# Fitting an antibody to the arginine-rich face of a DUF736 protein

Arginines dominate this site on a DUF736 domain-containing protein from Alphaproteobacteria, alongside an aspartate and some nonpolar patches. A binder must accommodate all that charge while displacing the water around it.

Target: MIRIGEFREHGDGYSGRLEMLGLRAAVLILPATRSDVRNAPDFRVHAGETADGPEIGAAWKRTGERAGAYLAVVVDDPQLPRAIRANLFRPTIEGQPHLLFWQRNRRRRETEQQ

Starting antibody Fv: VH: QVQLQESGAEVMKPGASVKISCKATGYSFTFFPMEWMKQRPGGGLEYIGEIDTSSGDAYYNEKFKGKATFTADTSSNTAYMQLSSLTSEDSAVYYCARGNSSFAYWGQGTTLTVSS VL: DIELTQSPATLSVTPGDSVSLSCRASQSIDYELHWYQQKSHEPPRLLIKYLAMKHSGIPSRFSGSGSGTDFTLSINSVETEDFGMYFCGQSEDFPYTFGGGTKLEIK

Modelled complex:
Amino acid sequence: MIRIGEFREHGDGYSGRLEMLGLRAAVLILPATRSDVRNAPDFRVHAGETADGPEIGAAWKRTGERAGAYLAVVVDDPQLPRAIRANLFRPTIEGQPHLLFWQRNRRRRETEQQ
Amino acid sequence: QVQLQESGAEVMKPGASVKISCKATGYSFTFFPMEWMKQRPGGGLEYIGEIDTSSGDAYYNEKFKGKATFTADTSSNTAYMQLSSLTSEDSAVYYCARGNSSFAYWGQGTTLTVSS
Amino acid sequence: DIELTQSPATLSVTPGDSVSLSCRASQSIDYELHWYQQKSHEPPRLLIKYLAMKHSGIPSRFSGSGSGTDFTLSINSVETEDFGMYFCGQSEDFPYTFGGGTKLEIK
């Protein structure tokens, strides 16, 4: 697993940084505003340290059988050649940050039969 | 402003080959892959494949292997798709689109008509 | 290949109505579902990416929802400019695939 960021709880969301491709960027993960649409994202991802930053992603609460509660996160920006797909996991030790781990892009399903 | 300009409409005979171009402006050509789609009249969209414009590596939908060949020319910021051994089944509108899994930028489409 | 099945094939409505368009995947595609609008003689226009992220410049009346295999595009208070074809597309697995489309037409 490749770590591409770290976050700390910030209100009902998370505040942290993406650290990949030589880039260090502040990122804010905020609860999505109320919506009448079912299964909307649980969180919206903003560039910067405030809610005024541009929206660059979304996140959904998930429960893994082994991992427990985590966030599935997508970050997509016009300057990215591919969207960043990642999972945000809770720390196992109190006081440590939540860690964002990159997911490998899925491209070649038919070749997996070999 | 991102723009993808495709080559003009083509009328071809069965058995011929055609090369459709897609010229990119308004962004760094080698930073993004180029995607190719086919749309037949009244039909949905079909994904043909993509080319990594920096390396030249191409990835094809199995249905189009042997039919389509992708290349890219970084000196002219132009991607190409060659369609070989044309049949009436190849008559369609062909689109290029800038990669990023969700396709926000599309060429205007190239209409290909294959008729005897 | 992942099949995307859109329903209904045609949806006839009056401007001002609210509508929902369905897209079902043959297997889970997580959040990797995108929605496009296509008008006659035009390339597709991206509306919603990654299940629920609105593309830049898309009106607030459009929204996406769903999970895993069942996805919905919602249009609150359809406007006359909204009539046309709507496609879903998936990017979970290669090759990427598209649904057959839903035609939204005036009643």

The structures here are models, so read every binding effect as a prediction, not a measurement.

Antibody residues are marked heavy or light, and all others belong to the target. Numbering is sequential along each chain. Each trial modifies the reference, meaning the best design so far.

## The rim of the interface

Problem 1: Heavy Tyr59 in CDR-H2 grazes Arg107 and Arg108, while light Pro95 in CDR-L3 has no steady contact. What do heavy p.Tyr59Leu and light p.Pro95Tyr do?

Solution: Computed binding goes up, and both enter the reference. The leucine has no steady partner here and the tyrosine only brushes Arg109, so contacts do not explain the gain.

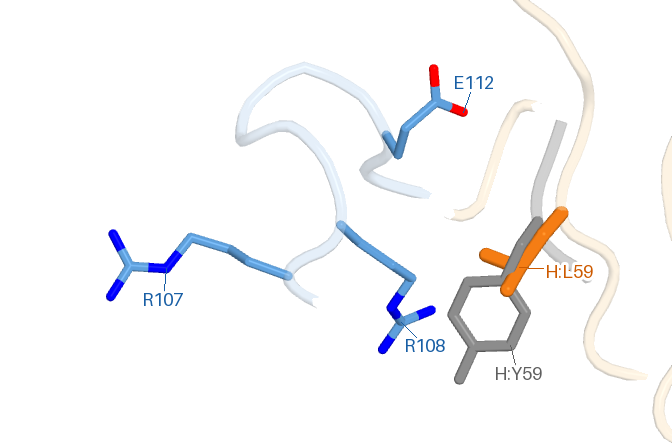
Heavy p.Tyr59Leu near Arg107, Arg108 and Glu112, with the old side chain gray, the new one orange and target residues blue. The close-ups each come from a single predicted structure, whose polar contacts are dashed; some don't hold up in repeat predictions, and the text doesn't count them.

Problem 2: Heavy Phe31 in CDR-H1 rests against Pro81. How does heavy p.Phe31Lys fare?

Solution: It is expected to help and is kept. Lysine hardly reaches Pro81, while light Asp93 gains a salt bridge to Arg109. The ring seems dispensable, though the cause of the gain is unclear.

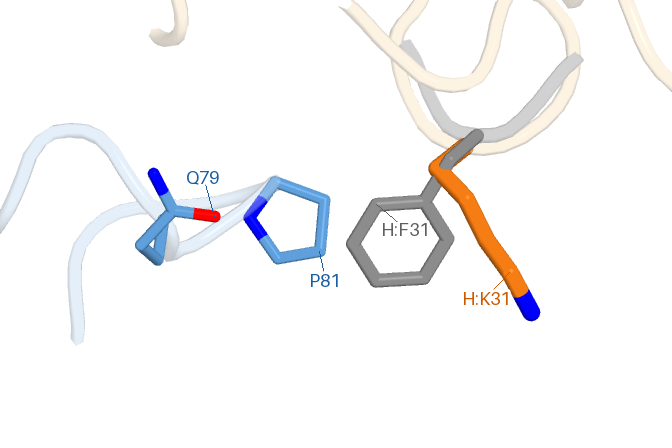
Heavy p.Phe31Lys beside Gln79 and Pro81.

## Around Arg85 and the CDR3 loops

Problem 3: Light Glu32 in CDR-L1 lies against Arg85 and forms a salt bridge with it. What follows from light p.Glu32Gln?

Solution: Computed binding goes down, so glutamate stays. Glutamine only skims Arg85 and Asn105. Light Asp30 picks up a bridge to Arg85, but heavy Ser101 loses its hydrogen bond there. With size nearly unchanged, the missing charge is the likely cause.

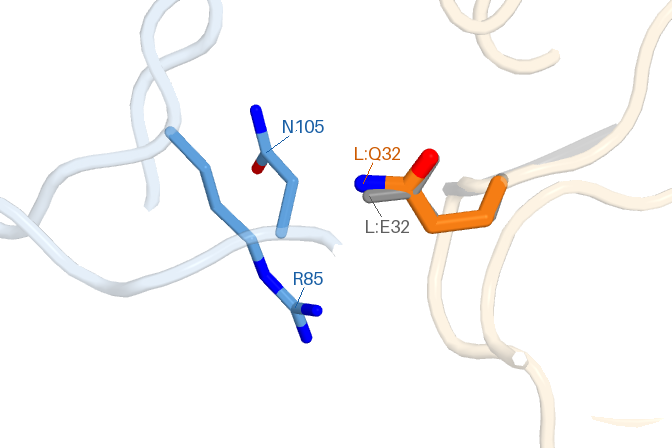
Light p.Glu32Gln with Arg85 and Asn105.

Problem 4: Heavy Asn100 in CDR-H3 hydrogen-bonds to Asp76 and the Leu80 backbone and leans on Arg82. Light Phe94 lies against Arg107 and Arg108. What about heavy p.Asn100Ser with light p.Phe94Asp?

Solution: The pair is predicted to be advantageous and joins the reference. Serine keeps the Asp76 and Arg82 contacts and bonds backbone to backbone with Ala83. Aspartate forms a salt bridge with Arg85 and a hydrogen bond with Asn105. An acid plausibly suits this basic patch, but neither change is tested alone.

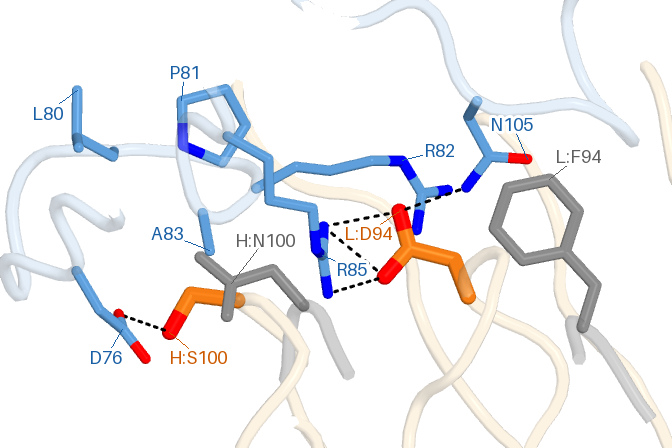
Heavy p.Asn100Ser and light p.Phe94Asp among Asp76, Leu80, Arg82, Ala83, Arg85 and Asn105.

Problem 5: Heavy Ala58, heavy Ala104 and light Glu92 have no steady contacts in the reference. What comes of heavy p.Ala58Thr, heavy p.Ala104Ile and light p.Glu92Asp?

Solution: Computed binding goes up, and all three carry forward. Threonine finds no partner, isoleucine settles against Pro78, and aspartate pairs with Arg106. Neighboring light Asp93 also engages Arg107. Added nonpolar contact and a better-placed charge may both contribute.

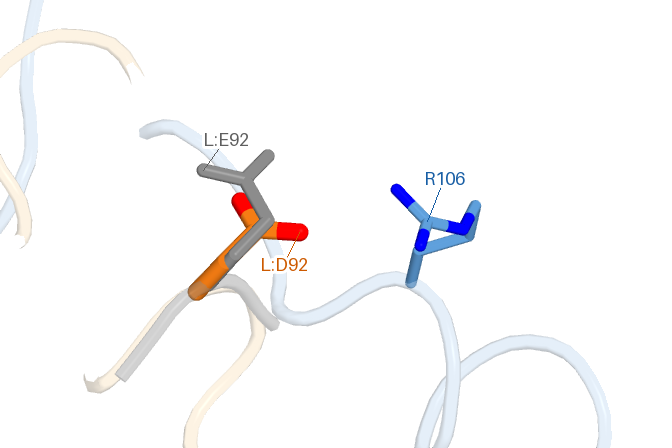
Light p.Glu92Asp with Arg106.

Problem 6: Heavy Ser100 hydrogen-bonds to Asp76, and heavy Ser101 to the Ala83 backbone. Light Asp93 nestles along Asn105, Arg106 and Arg107, making hydrogen bonds that involve the backbone. How do heavy p.Ser100Thr, heavy p.Ser101Leu and light p.Asp93Gly fare?

Solution: They are expected to hurt badly and are dropped. Each new residue makes only glancing contact, and heavy Glu50 loses its bridge to Arg108. The vanished hydrogen bonds probably matter, though no single change can be blamed.

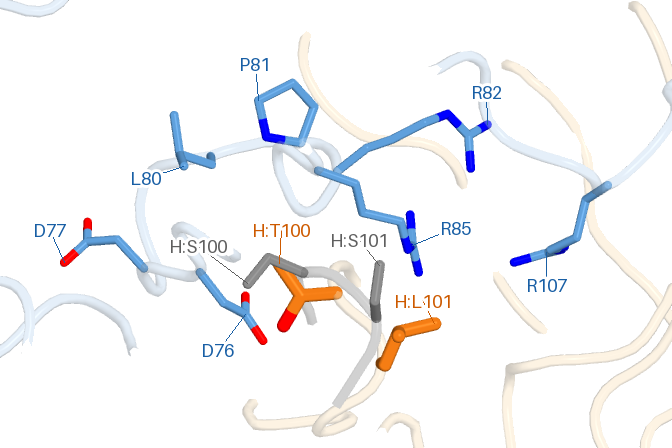
Heavy p.Ser100Thr and p.Ser101Leu near Asp76, Pro81, Arg82 and Arg85.

Problem 7: Light Asp93 follows the stretch from Asn105 to Arg107. What does light p.Asp93Glu, one carbon longer, do?

Solution: It is predicted to be damaging, so aspartate remains. Glutamate bridges to Arg108, displacing heavy Glu50 as its partner, and abandons the backbone bonds. Reach appears to matter as well as charge.

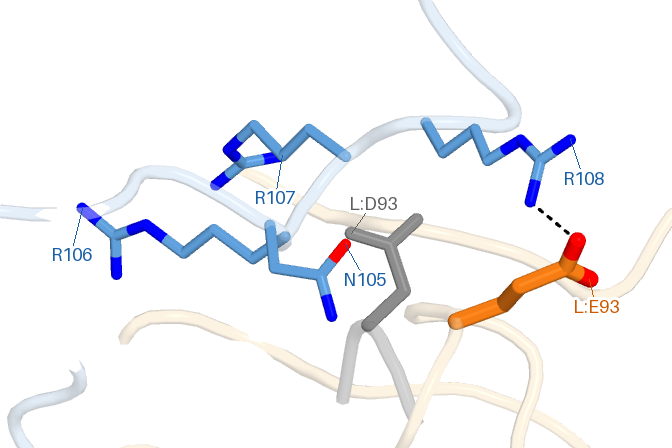
Light p.Asp93Glu beside Asn105, Arg106, Arg107 and Arg108.

## The strands and the basic tail

Problem 8: Light Tyr31 in CDR-L1 sits against Trp60, Val74 and Arg85. What is the effect of light p.Tyr31Phe?

Solution: Computed binding goes down, and tyrosine is retained. Phenylalanine touches the same residues, while heavy Leu59 loses a contact that it makes with Arg107 in the reference. The hydroxyl seems useful, but the contacts do not show why.

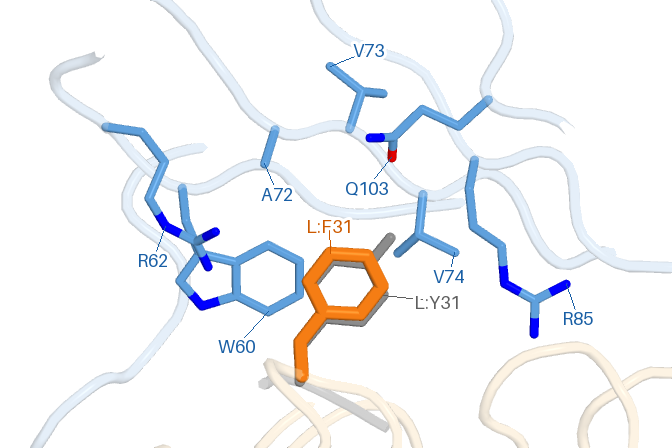
Light p.Tyr31Phe near Trp60, Val74 and Arg85.

Problem 9: Heavy Ser102 hydrogen-bonds to Asp76, and light Asp93 holds Asn105 through Arg107. What happens with heavy p.Ser102Gly and light p.Asp93Ile?

Solution: Computed binding goes down sharply, and neither is kept. The antibody shifts position, glycine has no steady contact, and isoleucine merely brushes Arg106. Heavy Ser100 and Ser101 lose their hydrogen bonds too, suggesting that these polar anchors support one another.

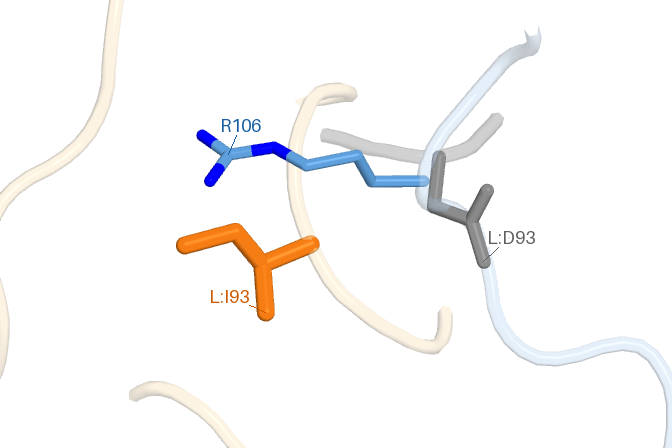
Light p.Asp93Ile near Arg106, with the reference antibody overlaid on the new model.

Problem 10: Heavy Leu59 lies against Arg107. Does heavy p.Leu59Asp make a difference?

Solution: It is predicted to be tolerated, with about the same result, so leucine stays. Aspartate forms salt bridges with Arg107 and Arg108. Their benefit may be offset by the cost of stripping water from the charges.

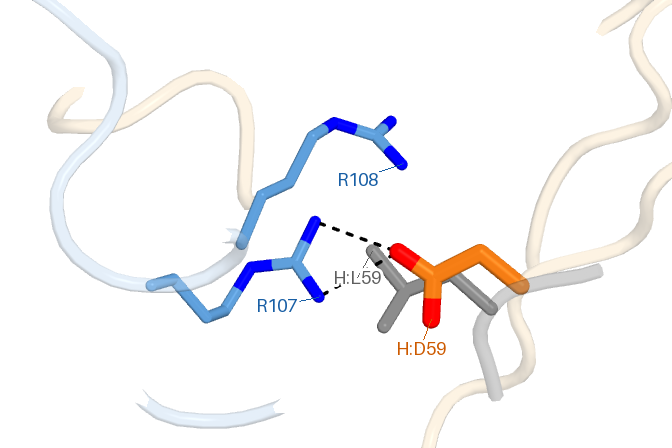
Heavy p.Leu59Asp with Arg107 and Arg108.

Problem 11: Heavy Glu50 in CDR-H2 bridges to Arg82 and Arg108, while light Asp93 lines Asn105 through Arg107. What about heavy p.Glu50Lys with light p.Asp93Ser?

Solution: The pair is predicted to be severely damaging and is discarded. Neither new residue holds a steady contact. Removing two acids and placing a positive charge near arginines probably works against the interface, though the effects cannot be separated.

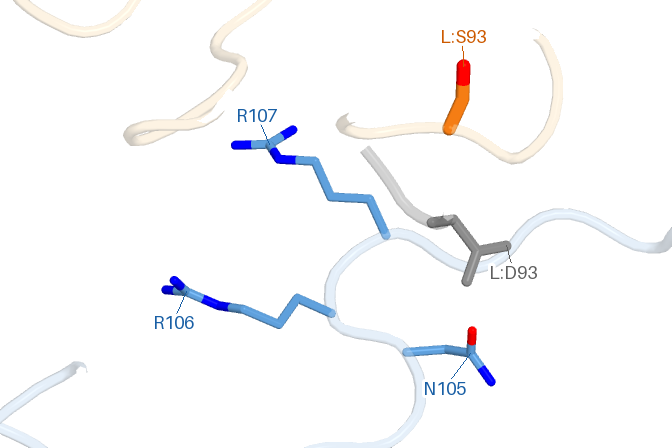
Light p.Asp93Ser near Asn105, Arg106 and Arg107.

## Asp76 and the surrounding surface

Problem 12: Heavy Ser100 hydrogen-bonds to Asp76, and light framework residue Lys49 to its backbone. How do heavy p.Ser100Arg and light p.Lys49Thr fare?

Solution: They are expected to hurt greatly, leaving the reference unchanged. Arginine gains a salt bridge to Asp76 and a bond to the Asp77 backbone, but threonine loses touch. Heavy Ser101 and Ser102 also lose their hydrogen bonds, perhaps because arginine crowds the loop.

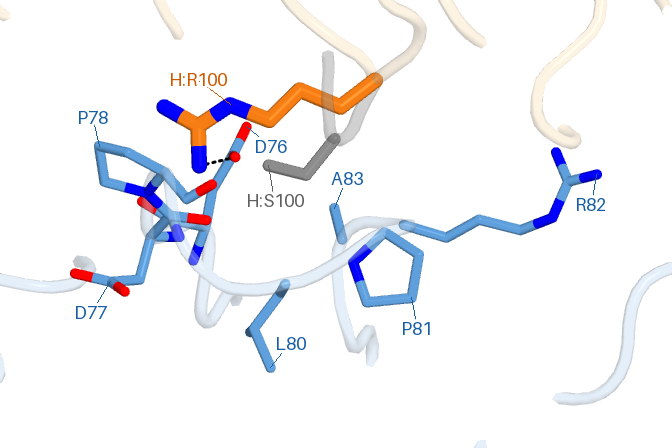
Heavy p.Ser100Arg among Asp76, Asp77, Pro78 and Arg82.

Problem 13: Heavy Gly99 skims Leu80 and Pro81, and light Tyr95 now rests on Arg107. What follows from heavy p.Gly99Ile and light p.Tyr95Pro?

Solution: Computed binding goes down steeply, so both are set aside. Isoleucine only grazes Pro81, proline has no steady partner, and heavy Glu50 loses its salt bridges. Added bulk in CDR-H3, the missing ring or both could be responsible.

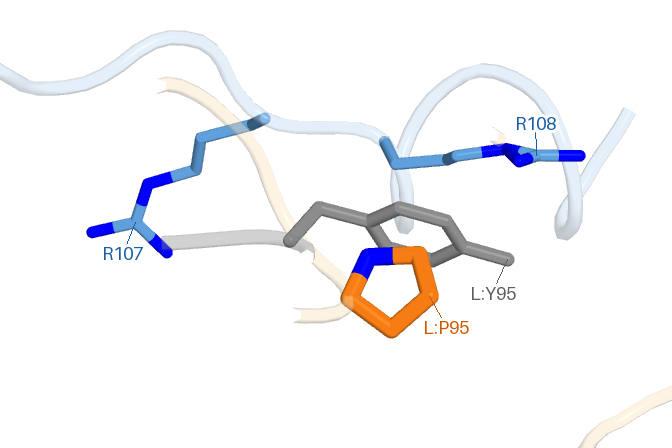
Light p.Tyr95Pro with Arg107 and Arg108.

Problem 14: Heavy Leu59 contacts Arg107, and light Tyr31 covers Trp60, Val74 and Arg85. What do heavy p.Leu59Ser and light p.Tyr31Lys do?

Solution: This combination is expected to hurt and is not adopted. Serine loses Arg107, while lysine keeps Trp60 and Val74 but leaves Arg85. Charge repulsion may contribute, although the serine could share the blame.

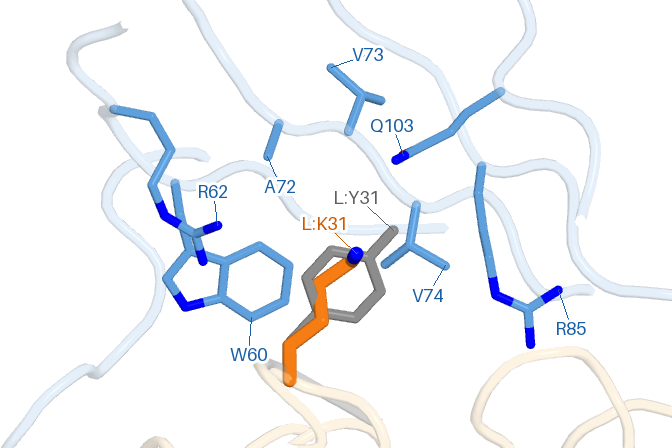
Light p.Tyr31Lys near Trp60, Arg62, Val74 and Arg85.

Problem 15: Heavy Arg98 hydrogen-bonds to the Pro78 backbone, light Ala52 brushes Pro41, and light Tyr96 brushes Arg82. What comes of heavy p.Arg98Thr, light p.Ala52Lys and light p.Tyr96Asn?

Solution: The set is predicted to be highly damaging and is dropped. The model cannot place the antibody reliably, so there are no trustworthy contacts to explain why.

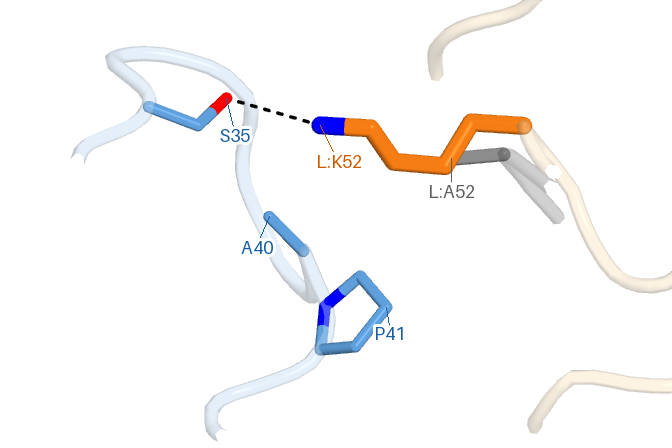
Light p.Ala52Lys near Ser35, Ala40 and Pro41.

## The assembled interface

The best design emerges from trial 5, with computed binding far above the start and a confidently modeled interface. It carries heavy p.Phe31Lys, p.Ala58Thr, p.Tyr59Leu, p.Asn100Ser and p.Ala104Ile, plus light p.Glu92Asp, p.Phe94Asp and p.Pro95Tyr.

Final sequence: VH: QVQLQESGAEVMKPGASVKISCKATGYSFTKFPMEWMKQRPGGGLEYIGEIDTSSGDTLYNEKFKGKATFTADTSSNTAYMQLSSLTSEDSAVYYCARGSSSFIYWGQGTTLTVSS VL: DIELTQSPATLSVTPGDSVSLSCRASQSIDYELHWYQQKSHEPPRLLIKYLAMKHSGIPSRFSGSGSGTDFTLSINSVETEDFGMYFCGQSDDDYYTFGGGTKLEIK

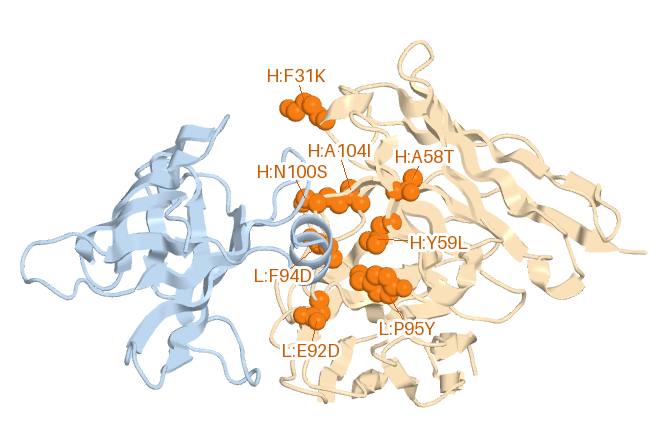
The final complex, with the target pale blue, the antibody pale orange and side chains that differ from the start as orange spheres.

## What this target wants

The predictions favor well-placed acids: light Glu32 and Asp94 at Arg85, light Asp92 at Arg106, and heavy Glu50 at Arg82 and Arg108. Light position 93 favors short aspartate along the Asn105 to Arg107 backbone. Single changes directly support light Glu32 and Asp93, while the other acids rest on contacts and combined trials.

Around Asp76 and Ala83, the models favor small hydrogen-bonding serines at heavy positions 100 to 102. Packing comes from light Tyr31 on Trp60 and Val74, light Tyr95 on Arg107, heavy Ile104 on Pro78 and heavy Phe32 on Gln79 through Pro81. Heavy position 59 accepts leucine or aspartate.

The predictions argue against neutralizing or reversing the central acids, lengthening light Asp93, replacing light Tyr31, or adding bulk at heavy positions 99 to 101. They also disfavor trading a network of hydrogen bonds for a new salt bridge.